The binder, a nanobody, covers a patch of a helix-turn-helix transcriptional regulator from the Terrabacteria group, where a methionine-bearing helix lies beside short strands and loops. All structures, and all gains, losses and ties in binding, are computed rather than measured.

Target: MERPADLLSALGSDTRIKLLRELAERPLCVGMLAMRLGITQSAVSQHLTVLRNAGLVQSDKRGSYVHYSLTNDARERCLAALDEVLPVAHRREDRQ

Starting nanobody: QVQLVESGGGLVQAGGSLRLSCAASGRTISDEVMGWFRQAPGKEREIVGAIDPFFGNTYYADSVRGRVTISRDYAQNTVYLQMNSLKPEDTAVYYCAALRDPNNFNGKTGEDADYWGQGTQVTVSS

Numbering is sequential along each chain, not by an antibody scheme. Every edit is in the binder, and each variant is compared with the template, the best design so far.

In the model, does P102S tighten or loosen the complex? P102, in CDR3, rests against target Q41 and hydrogen-bonds to it through its backbone.

Prediction: It tightens the complex and becomes the template. Serine keeps the hydrogen bond, while binder L99 reaches target G31 and binder N103 bonds with target S42. Removing proline's ring may let the loop settle better.

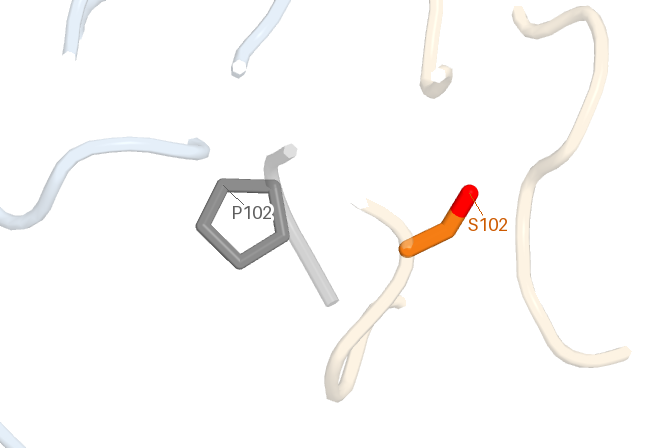
P102S, with no target residue near enough to draw; close-ups show old side chains gray, new ones orange and target residues blue. Throughout, dashed lines are the polar contacts of just the one model drawn; the description keeps to bonds found in a majority of the models.

Does F105T/G107F show enhanced affinity over the template? In CDR3, F105 touches target A34, M35 and Q41, and G107 makes a backbone hydrogen bond with target I39.

Prediction: Yes, enhanced, and both edits are carried forward. F107 lies against target C29, G31 and M35, and both new residues bond to Q41 through their backbones. The relocated ring probably covers this nonpolar patch better, though the pair cannot show each edit's share.

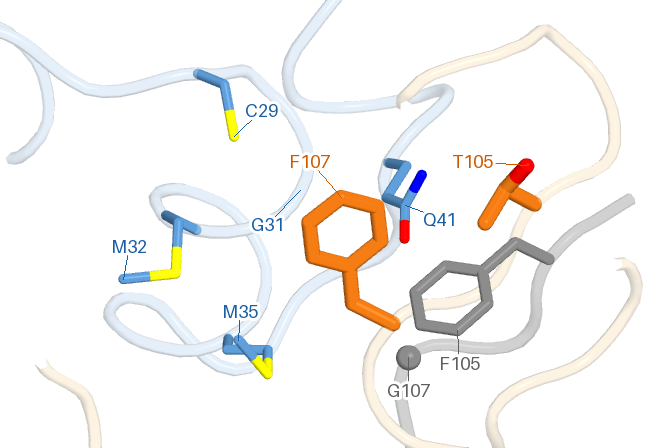
F105T/G107F near target C29, G31, M32, M35 and Q41.

What does D31S/F107H do to binding? D31, in CDR1, hydrogen-bonds to target S64, including its backbone, and F107 covers target C29, G31 and M35.

Prediction: It weakens binding greatly. S31 only grazes target S64 and Y65, while H107 bonds to target Q41 but misses C29. Lost hydrogen bonds, a more polar ring or both could be responsible.

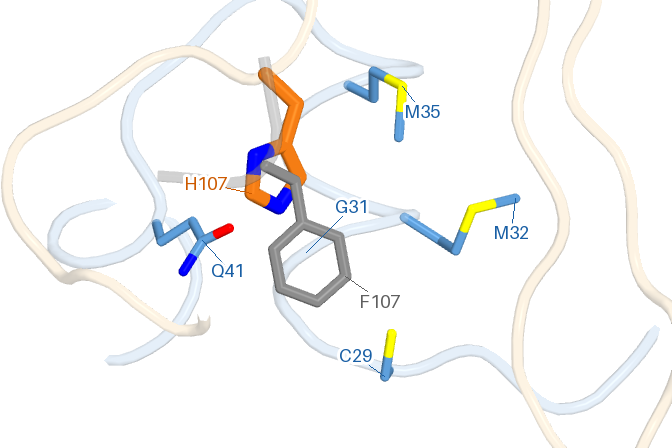
F107H near target C29, G31, M32, M35 and Q41.

What happens to binding with D31Y/N57F? D31 bonds to target S64, while N57, in CDR2, touches target R26 and L28 and bonds to the backbone of P27.

Prediction: Binding probably deteriorates sharply. Y31 meets target R62 and G63, and F57 meets R26 and P27, but neither keeps the old hydrogen bonds. Added bulk seems a poor substitute for them.

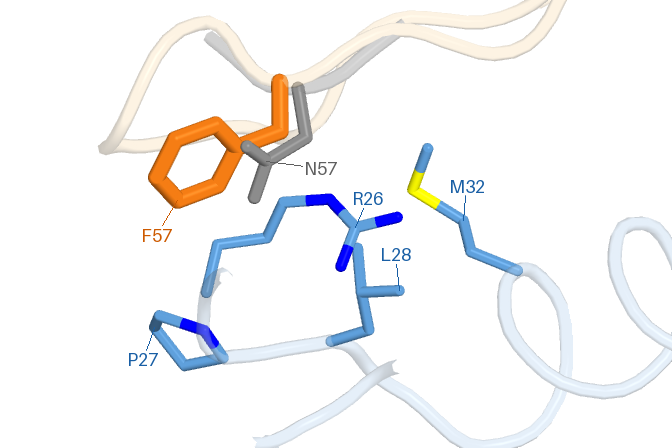
N57F near target R26, P27, L28 and M32.

Is F54P positive, negative or null for affinity? F54, in CDR2, leans on target R62 and Y65.

Prediction: Strongly negative, most likely. Proline touches target Y65 and H67 but not R62, and binder D31 loses its bonds to target S64. Proline probably lacks the aromatic face this site suits, and may also distort the loop.

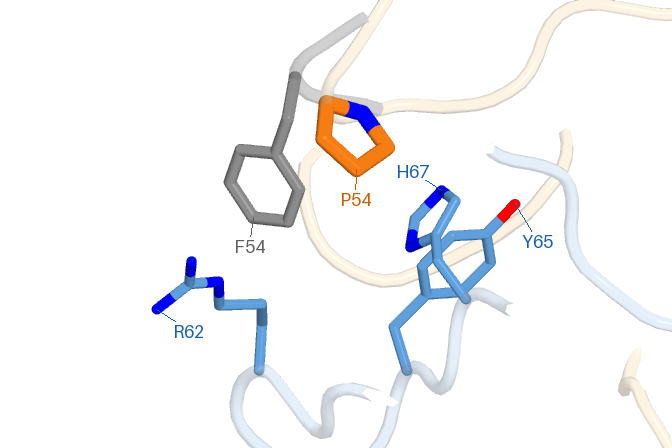
F54P near target R62, Y65 and H67.

Does F54S/F107G tighten or loosen the modelled complex? F54 contacts target R62 and Y65, and F107 contacts target C29, G31 and M35.

Prediction: It loosens the complex severely. The binder cannot be placed reliably, so new contacts are unknown. Removing two rings plausibly strips away too much nonpolar contact.

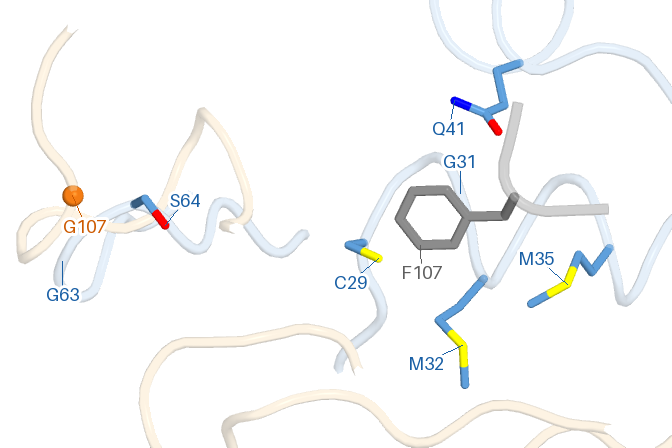
F107G laid onto the template's pose, near target C29, G31, M32, M35 and Q41.

Does F55L/K108W bind more strongly than the template? F55, in CDR2, sits against target P27, Y65 and H67, while K108, in CDR3, just brushes target M35.

Prediction: No, far more weakly. Leucine keeps P27 and H67 but loses Y65, and tryptophan finds no lasting partner. The missing ring contact may matter, but either edit could be the cause.

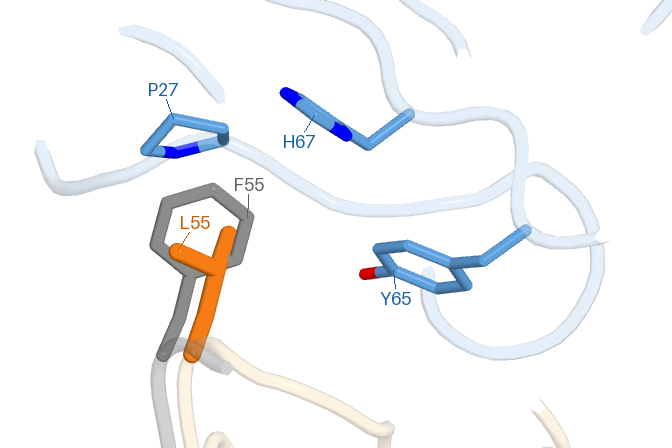
F55L near target P27, Y65 and H67.

What does N57E/R100E do to binding? N57 bonds to the backbone of target P27, and R100, in CDR3, touches target S64.

Prediction: It weakens binding substantially. E57 forms salt bridges with target R26 and R36 but gives up the P27 bond, and E100 makes no stable contact. Exposed salt bridges compete with water and may not repay these losses.

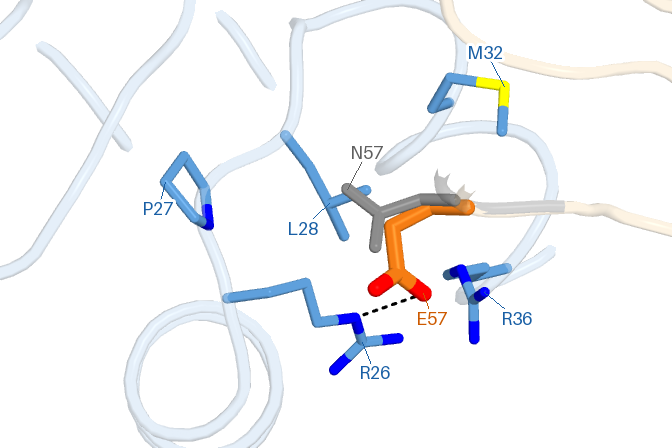
N57E near target R26, P27, L28, M32 and R36.

What happens when the binder carries S102R? In the current template, S102 only skims target Q41.

Prediction: Binding probably stays level, and the template keeps serine. Arginine has no consistent contact with the target, which suggests that this side chain faces solvent.

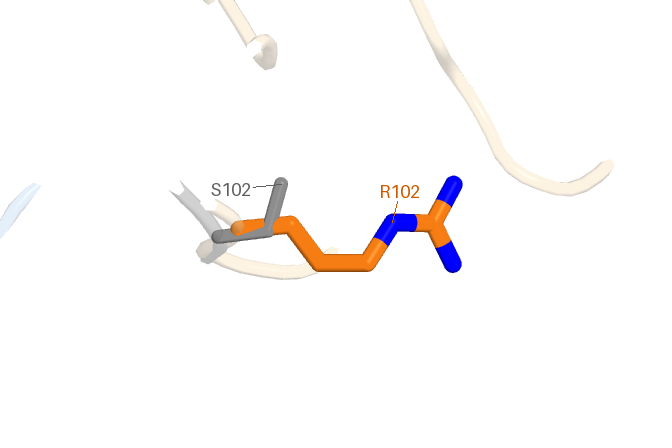
S102R, with no target residue near enough to draw.

How does F107G alone rate for affinity: positive, negative or null? F107 covers target C29, G31 and M35, and its backbone bonds to Q41.

Prediction: Heavily negative, most likely. Glycine scarcely reaches target I39 and Q41, and binder T105 loses its own bond to Q41. The ring appears both to fill the patch and to steady CDR3.

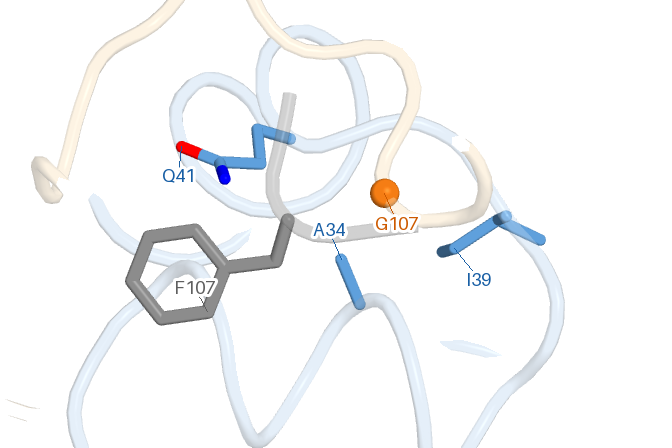
F107G near target A34, I39 and Q41.

In the model, does Y59F/D101Y tighten or loosen the complex? Y59, in CDR2, lies along target M35 and R36. D101, in CDR3, touches target C29 and V30 and bonds to the backbone of V30 and G31.

Prediction: It loosens the complex. F59 keeps both contacts, while Y101 shifts to target V66 and loses the hydrogen bonds. Aspartate suits the exposed backbone amides at a helix's start, so its loss is the likelier cause, though neither edit is isolated.

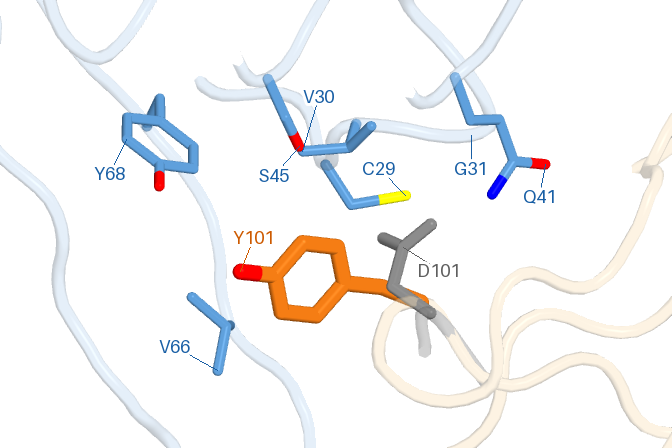
D101Y near target C29, V30, G31 and V66.

Does P53I/N57L enhance affinity? P53, in CDR2, rests on target Y65, and N57 touches target R26 and L28 and bonds to P27.

Prediction: No, affinity is much diminished. I53 has no lasting contact. L57 reaches target R26, L28, M32 and R36 but cannot make the P27 bond, and binder D31 lets go of target S64. Extra nonpolar contact apparently cannot offset these losses.

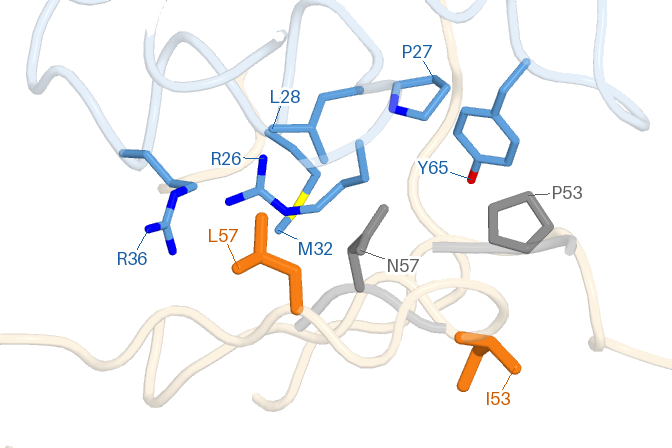
P53I/N57L near target R26, P27, L28, M32, R36 and Y65.

What does T105F do to binding? The backbone of T105 hydrogen-bonds to target Q41.

Prediction: It weakens binding. The restored phenylalanine hardly meets Q41, and binder F107 loses target C29. With a ring already at 107, a second may crowd the loop.

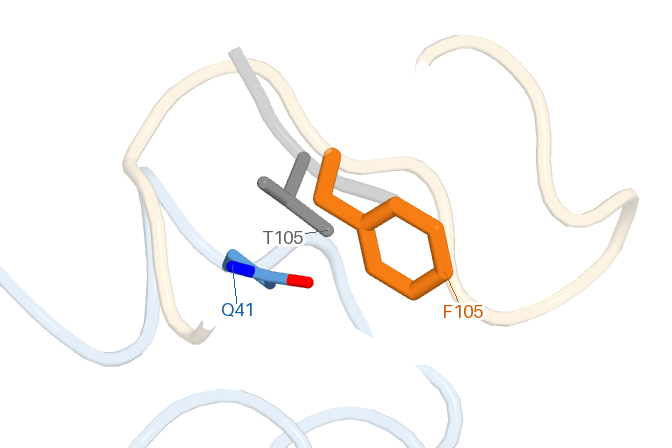
T105F near target Q41.

What happens to binding with F54Y? The ring of F54 lies against target R62 and Y65.

Prediction: Binding probably stays level, and the template is unchanged. Tyrosine keeps both contacts, and binder D31 gains one with target G63. The ring seems to be what counts, with the hydroxyl simply tolerated.

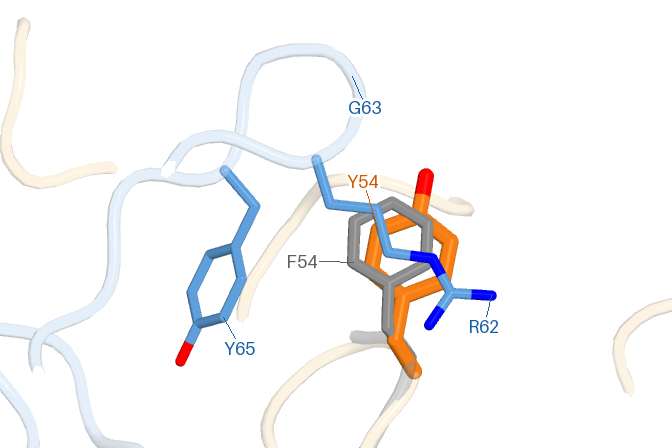
F54Y near target R62, G63 and Y65.

Is Y59R positive, negative or null for affinity? Y59 spans target M35 and R36.

Prediction: Very negative, most likely. No dependable pose emerges, so any explanation is tentative. Arginine would remove a ring from beside M35 and bring a positive charge near R36.

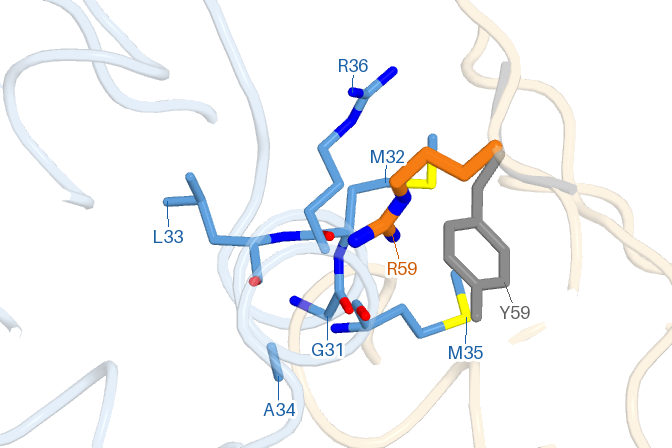
Y59R laid onto the template's pose, near target G31 through R36.

Does P53H tighten or loosen the modelled complex? P53 nestles against target Y65.

Prediction: It loosens the complex drastically, leaving the binder's position uncertain. Proline may shape CDR2 and fit against Y65 in a way that larger side chains cannot.

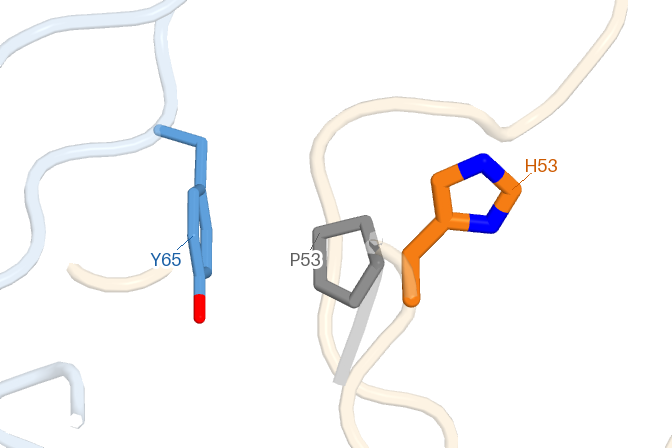
P53H near target Y65.

Does P53K/D101K show enhanced affinity over the template? P53 touches target Y65, and D101 bonds to the backbone of target V30 and G31.

Prediction: No, greatly diminished, with no trustworthy pose. Lysine lacks proline's rigidity and cannot accept aspartate's hydrogen bonds, so either edit could be enough.

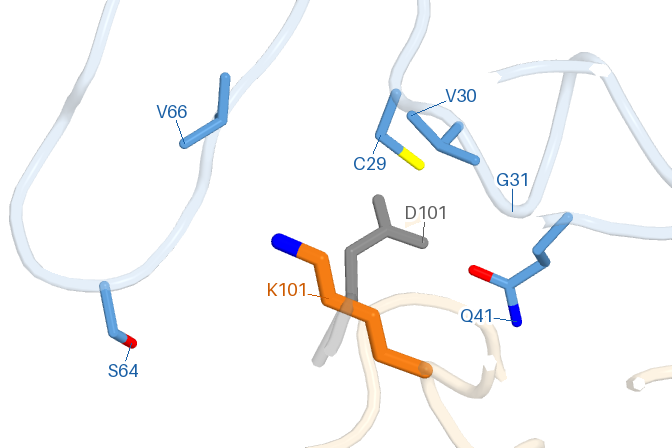
D101K near target C29, V30, G31, Q41, S64 and V66.

The best design overall is P102S/F105T/G107F. It is predicted to bind far better than the starting nanobody, and its interface is modelled with confidence.

Final nanobody: QVQLVESGGGLVQAGGSLRLSCAASGRTISDEVMGWFRQAPGKEREIVGAIDPFFGNTYYADSVRGRVTISRDYAQNTVYLQMNSLKPEDTAVYYCAALRDSNNTNFKTGEDADYWGQGTQVTVSS

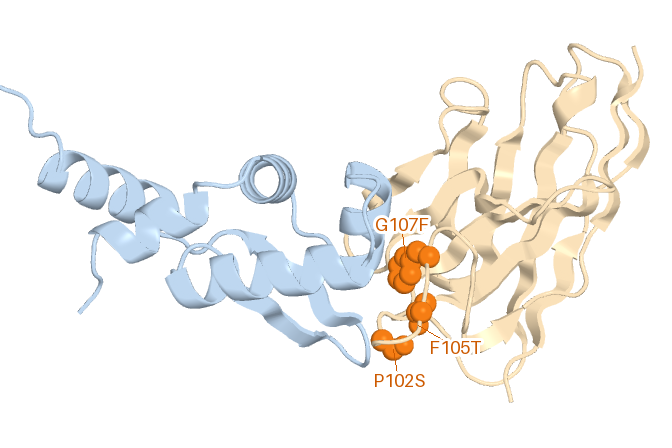
The final complex, with the target pale blue, the binder pale orange and the changed side chains as orange spheres.

The predictions favor a binder that covers this target's nonpolar patches with rings: phenylalanine at 107 over target C29, G31 and M35, phenylalanine or tyrosine at 54 against target R62 and Y65, and tyrosine at 59 along target M35 and R36. They also favor proline at 53 and, beside F107, threonine over phenylalanine at 105. Binder position 102 takes serine or arginine about equally well.

On the evidence of paired edits only, they favor keeping binder F55 against target Y65, along with the short hydrogen-bonding side chains: D31 to target S64, N57 to target P27, and D101 to target V30 and G31. The changes to avoid are removing the contacting rings, replacing P53, putting arginine at 59, and trading those hydrogen bonds for bulk or new charges.